# Antibody variants against the LexA repressor

The target is the LexA repressor from Bacillota: MQQLSPREADILEVIRTSIDAGVVPSVREICARLGIKSTSTVHRYLTSLQEKGYILREDNLNRSIRLPHSEVTRVPVVGTVAAGQPILAEEVIEDYLPVALHGDAKELFALRVRGDSMINVGIFDGDLIVARRCETARNGEIVVALVDDEATVKRFYKENGGYRLQPENDAMEPIYTDHVVVLGRVAALYREF

The starting antibody Fv, with its heavy (H:) and light (L:) chains each numbered sequentially: VH: EVQLVQSGAEVKKPGASVKVSCKASGYTFTSYDIHWVRQAPGQGLEWIGGIILSLNSRYYRRKFQGRVTMTADTSTSTVYMELSSLRSEDTAVYYCARRAWFEGSSSLVFGYWGQGTLVTVSS VL: DVQVTQSPSSLSASVGDRVTITCRSSQSVYESGGKYFSSWYLHKPGKAPQLLIYDASSRASGVPDRFSGSGSGTDFTLTISSLQPEDFATYYCLQLVKKLWTFGQGTKVEIK

This is the structural model for those sequences.
Amino acid sequence: MQQLSPREADILEVIRTSIDAGVVPSVREICARLGIKSTSTVHRYLTSLQEKGYILREDNLNRSIRLPHSEVTRVPVVGTVAAGQPILAEEVIEDYLPVALHGDAKELFALRVRGDSMINVGIFDGDLIVARRCETARNGEIVVALVDDEATVKRFYKENGGYRLQPENDAMEPIYTDHVVVLGRVAALYREF
Amino acid sequence: EVQLVQSGAEVKKPGASVKVSCKASGYTFTSYDIHWVRQAPGQGLEWIGGIILSLNSRYYRRKFQGRVTMTADTSTSTVYMELSSLRSEDTAVYYCARRAWFEGSSSLVFGYWGQGTLVTVSS
Amino acid sequence: DVQVTQSPSSLSASVGDRVTITCRSSQSVYESGGKYFSSWYLHKPGKAPQLLIYDASSRASGVPDRFSGSGSGTDFTLTISSLQPEDFATYYCLQLVKKLWTFGQGTKVEIK
């Protein structure tokens, strides 16, 4: 695929993040998220992204943006991650999960949830979450973060010179830290019955 | 005030599809999952499945797998449930429900309900 | 599959009677923080279900004191200490078992 300009990459990330959350963004929402004043500017970038093969859309339909669908992707299921060890190192990978998610499979990993820290958002002990690799997150995003050599799933907040990792369980306290190692943003939940 | 307002009653023939809407208001739409529950005439309540917007996740009871699809439109704060390949036994009142939140609680219960949508499947 | 069985399926009672409804799951109900994810609903024809009890024993907001819930593991109970005219309805338990939401078959409480 052709290389993207910085602005094209920004717009594509907004689209990908939104679609991963089950939402097709409008042009006006893209404008608002990126501080772009003109919808005609966003339309021009969307045309470029479409010509480069990064998105599909129908020009006369609102909310018609779609990502090109890839075949089922084998996503590595990771186990215990040690400090200083890459998240996708061969020693950490325990299994592979077949999923149909948009984007590059090299950016995805899965983690088996242990415990009840996220039950208020419907994540139960033993569920598999699929995350997209990243080192940063926005306030309110659900992330995989490394705490004391252990991956954990929490809601991320940056606050007044520090970070809060918020469990979604009324009986549990947040983790406050000056330093956070974000491993990825949660993109999907897979549950066996 | 949390409110869930559903689309009106529908009459369908066997083999058709139905798409029931559930418009939410009074809370941050993407912060809570929405579940669907039905009651056929003379029968009890039956959980169909749920959609978790913040996790891009949909999960369904096995009996409905392959026939049900749940979707959402954040611009209208609306969840949809589509049931395809309709049979006469799919005649029921269909409810959408949001999980409740209670201070000091797990919030894994259905505290807010739509008014229900009657779907009738008959030839 | 998980089975959730209510007992009795129906009963006849008079205003003022004590009513007890049981709910048994074939497997243990999901537990977190010492609370079982078991709930009870009241349902009248033409109306949406109404939450009565959550976390096995907690009353939802606005639910009268005559309603109480108890239980653990696989066995749960709804008690109505003194039945009122508005309590004639069908009652359902809802259990979270093996990550699935399963209703009991219902208990119809009818006026004697």
């Amino acid at each position: 695929m052709q290389q993207l300009s910085p602005r094209e990459a920004d717009i594509l990330e907004v689209i990908r993040t939104s679609i991963d959350a089950g939402v097709v963004p409008s042009v006006r929402e893209i404008c608002a998220r990126l501080g772009i004043k003109s919808t005609s500017t966003v339309h021009r970038y969307l045309t470029s992204l479409q010509e480069k093969g990064y998105i599909l859309r129908e020009d006369n339909l609102n909310r018609s943006i779609r990502l090109p669908h890839s075949e089922v992707t084998r996503v590595p299921v990771v186990g215990t991650v040690a400090a200083g060890q890459p998240i996708l190192a061969e020693e950490v990978i325990e299994d592979y999960l077949p999923v149909a998610l948009h984007g590059d499979a090299k950016e995805l990993f899965a983690l088996r949830v242990r415990g009840d820290s996220m039950i208020n958002v419907g994540i139960f002990d033993g569920d598999l979450i699929v995350a997209r690799r990243c080192e940063t997150a926005r306030n309110g995003e659900i992330v995989v973060a490394l705490v004391d050599d252990e991956a954990t799933v929490k809601r991320f907040y940056k606050e007044n010179g520090g970070y809060r990792l918020q469990p979604e369980n009324d009986a549990m306290e947040p983790i406050y830290t000056d330093h956070v190692v974000v491993l990825g943003r949660v993109a999907a939940l897979y549950r066996e019955f | 005030e949390v409110q869930l307002v559903q689309s009106g009653a529908e009459v369908k023939k066997p083999g058709a599809s139905v798409k029931v809407s559930c418009k939410a208001s009074g809370y941050t739409f993407t912060s809570y999952d929405i579940h669907w529950v039905r009651q056929a005439p003379g029968q009890g309540l039956e959980w169909i499945g749920g959609i978790i917007l913040s996790l891009n996740s949909r999960y369904y009871r096995r009996k409905f797998q392959g026939r049900v699809t749940m979707t959402a439109d954040t611009s209208t704060s609306t969840v949809y449930m589509e049931l395809s390949s309709l049979r006469s036994e799919d005649t029921a009142v269909y409810y959408c429900a949001r999980r409740a939140w209670f201070e000091g609680s797990s919030s894994l219960v259905f505290g807010y309900w739509g008014q229900g949508t009657l779907v009738t499947v008959s030839s | 599959d998980v089975q959730v069985t209510q007992s009795p399926s129906s009963l006849s009672a008079s205003v003022g009677d004590r009513v007890t409804i049981t709910c048994r799951s074939s497997q243990s109900v999901y537990e977190s923080g010492g609370k079982y994810f078991s709930s009870w609903y009241l349902h009248k024809p033409g109306k949406a279900p109404q939450l009565l009890i959550y976390d096995a024993s907690s009353r939802a907001s606005g639910v009268p004191d005559r309603f109480s819930g108890s239980g653990s593991g696989t066995d749960f109970t709804l008690t109505i200490s003194s039945l009122q005219p508005e309590d004639f309805a069908t009652y359902y338990c809802l259990q979270l078992v093996k990550k699935l939401w399963t209703f009991g078959q219902g208990t119809k409480v009818e006026i004697k």

All structures and binding outcomes here are computer predictions, and none has been measured.

1. In CDR-L3, L:Leu100 rests against target Phe193. What does L:Leu100Pro do? Result: a predicted loss, so the starting antibody remains the working design. The candidate cannot be placed reliably on the target, which leaves its contacts unknown. Proline has less reach than leucine and restricts the backbone, so it may both withdraw from the aromatic ring and distort the loop.

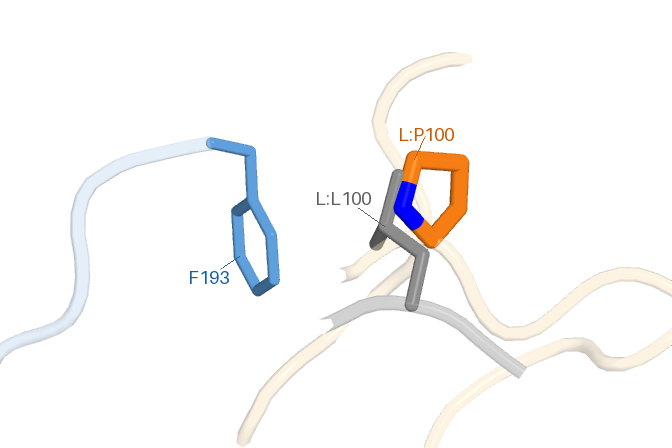
L:Leu100Pro beside target Phe193, with the old side chain in gray, the new one in orange and the target in blue. Dashes in these pictures mark polar contacts in a single prediction; the text goes by what most predictions agree on, which may be fewer bonds.

2. H:Asn56 in CDR-H2 touches target Asp20 and Ala21, hydrogen bonding to the backbone of the former. L:Lys99 in CDR-L3 lies against target Phe124, Arg191 and Phe193, bonds to the Asp125 backbone and forms a salt bridge with Asp127. How do H:Asn56Ile and L:Lys99Glu fare together? Result: the modelled interface deteriorates, and no dependable binding arrangement emerges. Glutamate would plausibly repel target Asp127, while isoleucine has no side-chain group for hydrogen bonding. Either substitution could be responsible, and neither is kept.

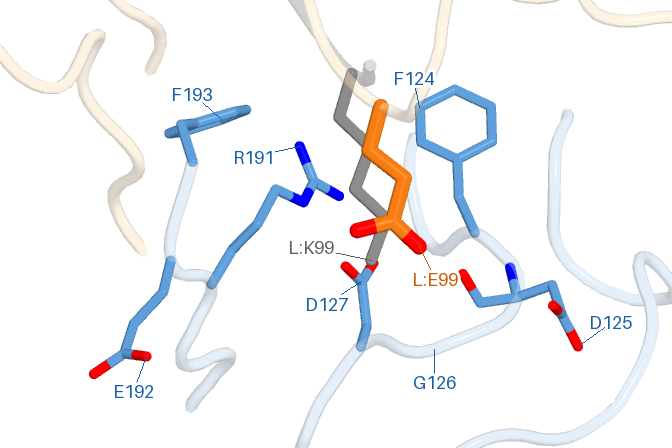
L:Lys99Glu with target Phe124, Asp125, Gly126, Asp127, Arg191, Glu192 and Phe193.

3. L:Lys98, also in CDR-L3, only grazes target Phe193. What follows from L:Lys98Trp? Result: predicted binding falls, and lysine stays. The candidate's position on the target is too uncertain for contacts to explain why. One possibility is that the bulky ring disturbs a loop whose next residues make close contact with the target.

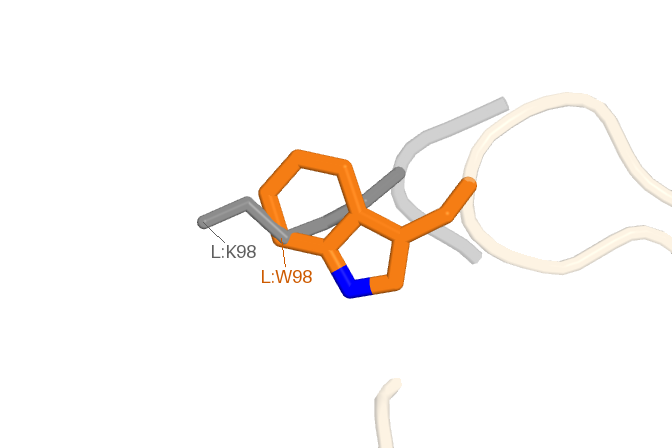
L:Lys98Trp, with no target residue near enough to be drawn.

4. H:Leu53 in CDR-H2 brushes target Ala21, while L:Ser32 in CDR-L1 sits against target Asp116 and hydrogen bonds to it. What happens with H:Leu53Phe and L:Ser32Arg? Result: the pair brings a predicted loss and is set aside. There is no trustworthy structure to inspect. Arginine complements aspartate in charge but may be too long for the space that serine occupies, though the larger phenylalanine could also be at fault.

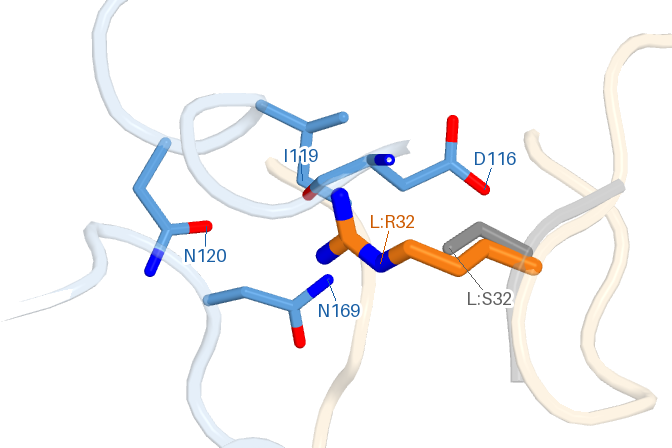
L:Ser32Arg with target Asp116, Ile119, Asn120 and Asn169.

5. H:Asp33 in CDR-H1 makes no consistent contact with the target. Does H:Asp33Val matter? Result: a large predicted gain, and this candidate becomes the working design. Valine settles against Val121 in a target helix. Elsewhere, H:Arg99 trades its hydrogen bond to the target Asn120 backbone for a salt bridge with target Asp170, and L:Tyr30 leans against target Asp116. Moving a carboxylate out of water without a partner is costly, so a small nonpolar side chain probably suits this hydrophobic spot better.

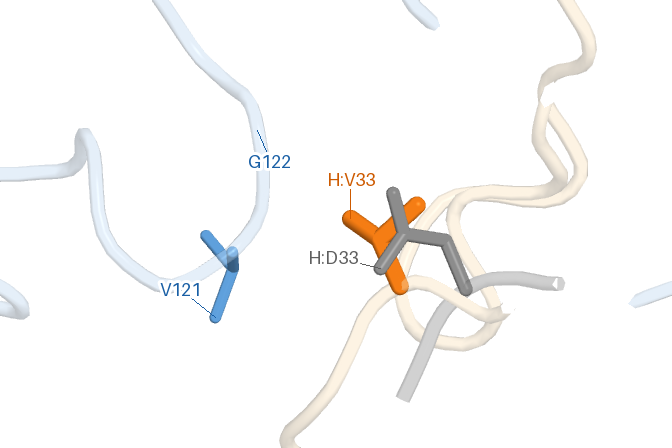
H:Asp33Val with target Val121 and Gly122.

6. H:Ser54 in CDR-H2 lies just within reach of target Val121, Ile142 and Arg155. How does H:Ser54Glu compare? Result: the modelled interface improves, and the substitution joins H:Asp33Val in the working design. Glutamate lies along target Ile142 and forms a salt bridge with Arg155, both in strands, so its added length and charge are the likely reasons. H:Tyr59 also meets target Arg191, while L:Tyr30 loses its packing against target Asp116 and Phe124. H:Val33 loses its contact with target Val121, a hint that removing the aspartate may have mattered more than that contact.

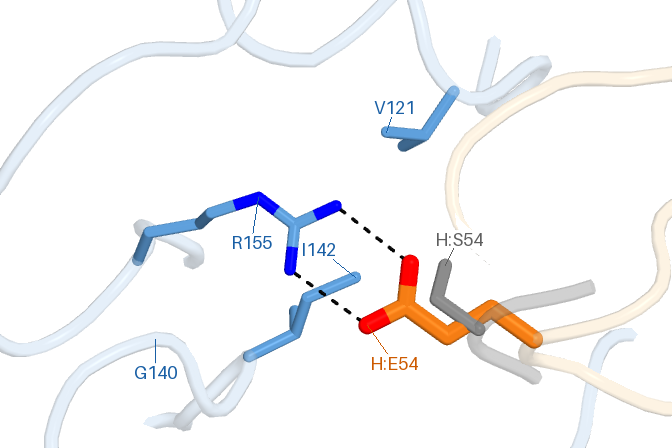
H:Ser54Glu with target Val121, Gly140, Ile142 and Arg155.

7. In the working design, L:Ser32 hydrogen bonds to target Asp116 and Asn169, both in loops. What is the effect of L:Ser32Tyr? Result: a predicted loss, so serine is retained. The ring spreads across target Asp116, Asn169, Ala171 and Met172 but makes neither hydrogen bond. Farther away, H:Asn56 bonds to the target Asp20 backbone and H:Tyr59 leaves target Arg191. Tyrosine probably holds its hydroxyl too far out to stand in for serine's, and the broader contact does not appear to compensate.

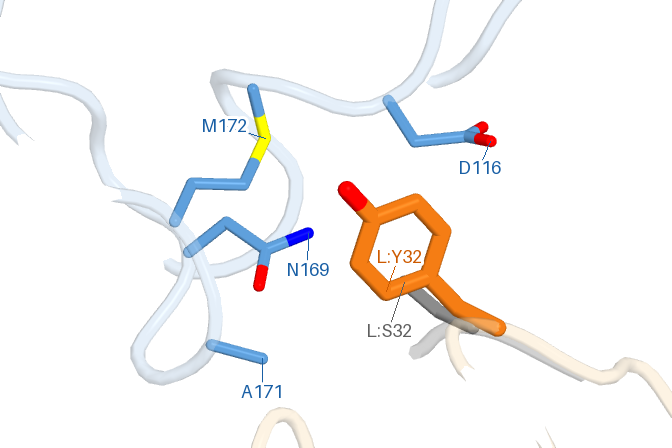
L:Ser32Tyr with target Asp116, Asn169, Ala171 and Met172.

8. H:Leu55 in CDR-H2 nestles among target Ile123, Val186, Ala188 and Leu189, and H:Ser105 in CDR-H3 skims target Asp170. Where do H:Leu55Ile and H:Ser105Leu lead? Result: predicted binding is essentially unchanged, and the working design stays as it is. Isoleucine keeps the same hydrophobic partners except Ala188, and the new leucine still only skims Asp170. H:Ser106 gains hydrogen bonding to target Asp170, and L:Tyr30 returns to target Phe124. Both substitutions may be tolerated, although opposing effects could also cancel.

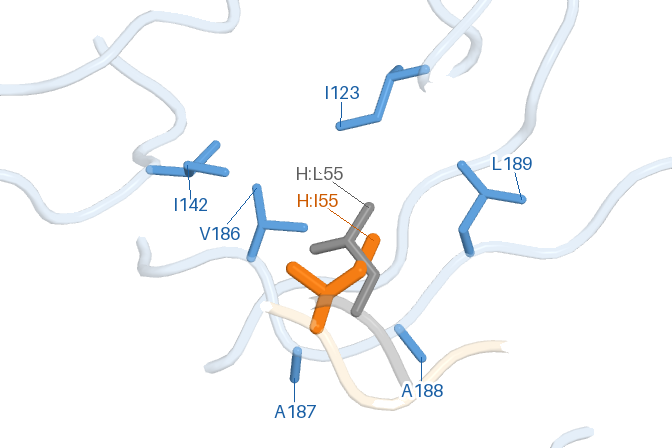
H:Leu55Ile with target Ile123, Ile142, Val186, Ala187, Ala188 and Leu189.

9. L:Glu31 in CDR-L1 has only a glancing contact with target Asp116. What comes of reversing its charge with L:Glu31Arg? Result: the modelled interface holds about level, and the substitution is not carried forward. Arginine engages Asp116 no more than glutamate does. Charge seems to count for little here, presumably because neither side chain is placed to interact closely with the target.

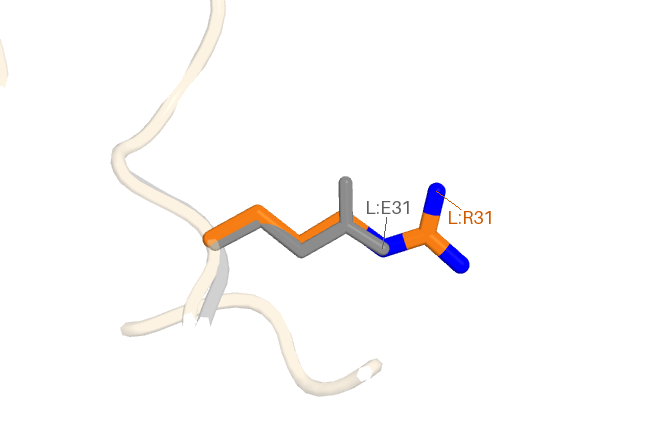
L:Glu31Arg, with no target residue close enough to appear.

10. L:Ser32 still holds its hydrogen bonds to target Asp116 and Asn169. How does L:Ser32Phe perform? Result: the modelled interface deteriorates, and the candidate is dropped. Like tyrosine, phenylalanine covers target Asp116, Asn169, Ala171 and Met172 without hydrogen bonding to them. The agreement between the aromatic candidates suggests that this largely polar patch gains more from a well-placed hydroxyl than from extra covered surface.

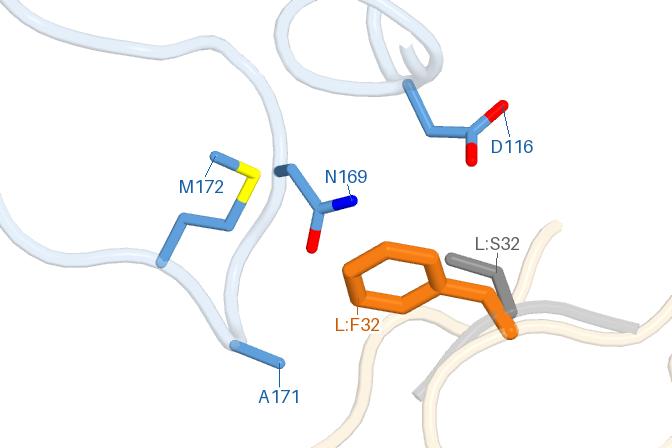
L:Ser32Phe with target Asp116, Asn169, Ala171 and Met172.

11. L:Ser32Gly removes the same side chain from beside target Asp116 and Asn169. How does the smallest residue do here? Result: this is a predicted loss, and serine stays. Glycine makes only faint contact with Asp116, and the hydrogen bonds are gone. Bulk alone therefore cannot account for the losses at this position. A reading that fits all of them is that the site favors a short side chain able to hydrogen bond.

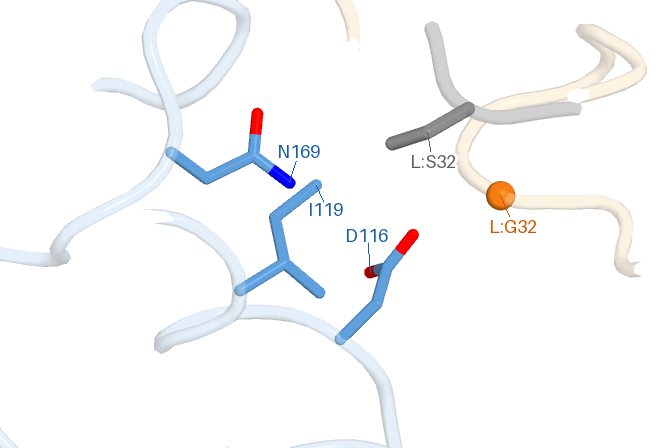
L:Ser32Gly with target Asp116, Ile119 and Asn169.

12. L:Trp101 in CDR-L3 presses against target Phe124 in the working design. What does L:Trp101Met change? Result: predicted binding weakens, so tryptophan is kept. Methionine finds no lasting partner on the target. New contacts appear elsewhere, with H:Ile52 against target Leu189, H:Trp101 against target Asp170 and H:Arg99 hydrogen bonded to target Asn120. They apparently cannot make up for losing a broad, rigid ring next to Phe124.

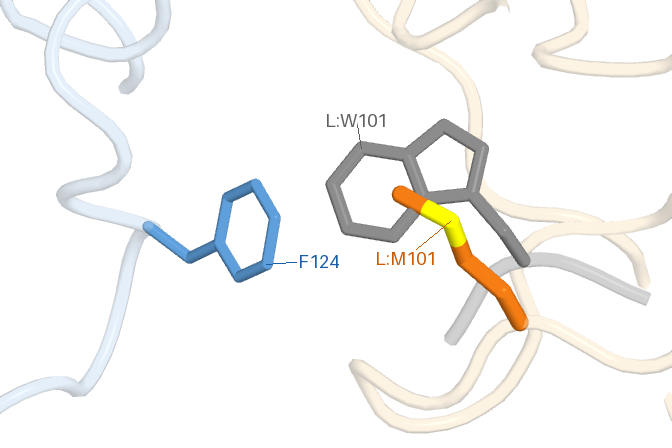
L:Trp101Met with target Phe124.

13. In CDR-H2, H:Glu54 touches target Ile142 and pairs with Arg155, while H:Ser57 hydrogen bonds to the backbone of target Leu189. What do H:Glu54Val and H:Ser57Leu do together? Result: a large predicted loss, and neither is adopted. Valine contacts target Val121 and Ile142, and leucine contacts target Ala188 and Leu189, but the salt bridge and hydrogen bond disappear. H:Val33, H:Trp101 and L:Tyr30 pick up packing, while H:Tyr59 parts from target Arg191. Trading polar partners for nonpolar contact is the likely cost. That fits the earlier predicted gain from glutamate, though each substitution's share is unknown.

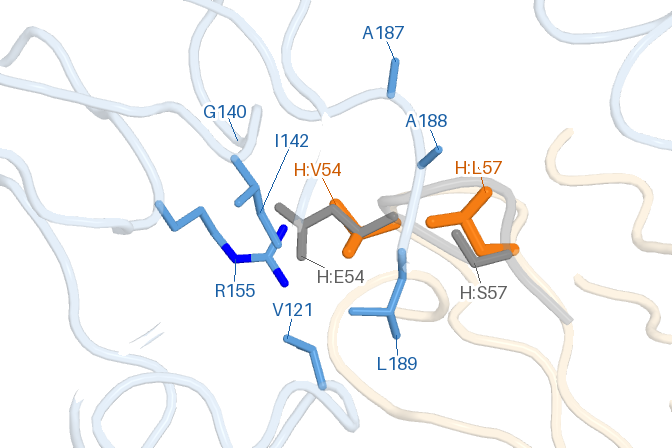
H:Glu54Val and H:Ser57Leu with target Val121, Gly140, Ile142, Arg155, Ala187, Ala188 and Leu189.

14. H:Arg99 in CDR-H3 now rests against target Asn120, and L:Tyr30 in CDR-L1 hydrogen bonds to target Asp116. What is the outcome of H:Arg99Lys with L:Tyr30Arg? Result: a predicted gain, and both enter the working design. Lysine keeps the Asn120 contact and forms a salt bridge with target Asp170. Arginine forms another with Asp116 and lies against target Phe124. H:Tyr32 also meets target Asn120, and H:Ile52 and H:Glu54 meet target Val121, while H:Ser57 loses its bond to target Leu189 and L:Phe37 leaves target Ile119. Better pairing with the aspartates plausibly explains the gain, but neither substitution can be credited alone.

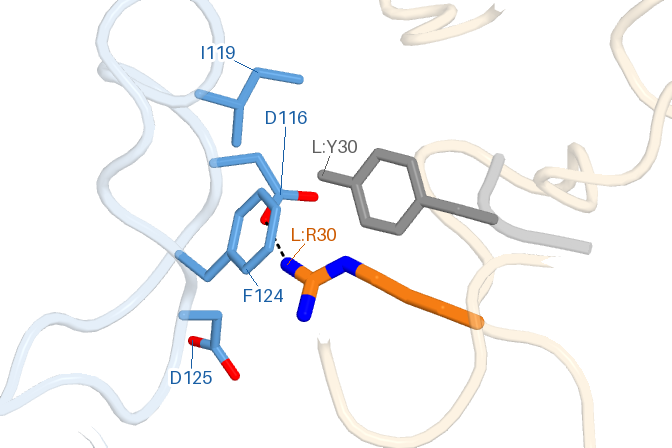
L:Tyr30Arg with target Asp116, Ile119, Phe124 and Asp125.

The best design overall carries H:Asp33Val, H:Ser54Glu, H:Arg99Lys and L:Tyr30Arg. It shows a large predicted gain over the start, and its interface is modelled with confidence.

Its sequence is: VH: EVQLVQSGAEVKKPGASVKVSCKASGYTFTSYVIHWVRQAPGQGLEWIGGIILELNSRYYRRKFQGRVTMTADTSTSTVYMELSSLRSEDTAVYYCARKAWFEGSSSLVFGYWGQGTLVTVSS VL: DVQVTQSPSSLSASVGDRVTITCRSSQSVRESGGKYFSSWYLHKPGKAPQLLIYDASSRASGVPDRFSGSGSGTDFTLTISSLQPEDFATYYCLQLVKKLWTFGQGTKVEIK

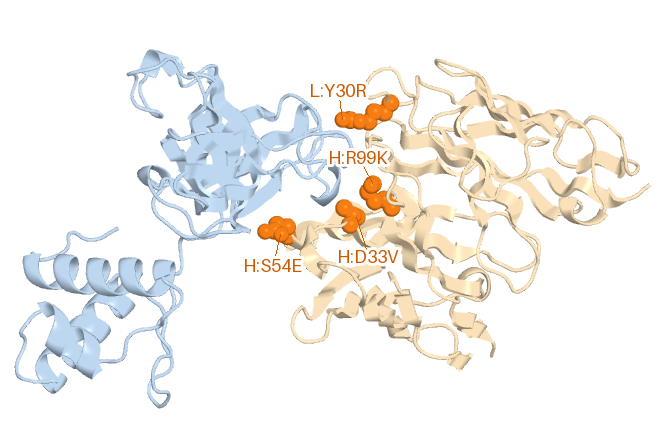
The whole final complex, with the target in pale blue, the antibody in pale orange and the side chains that differ from the start as orange spheres.

Against this target, the predictions favor nonpolar side chains on the hydrophobic patches and matched charges around them. Valine is preferred to aspartate at H:33, near target Val121. H:Leu55 covers target Ile123, Val186 and Leu189, where isoleucine also seems acceptable. Target Phe124 is met by H:Leu108 and L:Lys99, and tryptophan is preferred to methionine nearby at L:101. Target Phe193 is met by H:Tyr59, L:Lys99 and L:Leu100.

Among polar contacts, the predictions favor glutamate at H:54 for target Arg155 and a small hydrogen-bonding serine at L:32 for target Asp116, each supported by single substitutions. They also favor positive side chains at L:30, H:99 and L:99, facing target Asp116, Asp170 and Asp127 respectively, although that evidence comes from paired substitutions.

The predictions argue against aromatic residues or glycine at L:32, tryptophan at L:98, proline at L:100, and making H:54 and H:57 hydrophobic together. On this modelled surface, wider contact appears to be a poor substitute for a well-placed hydrogen bond or salt bridge.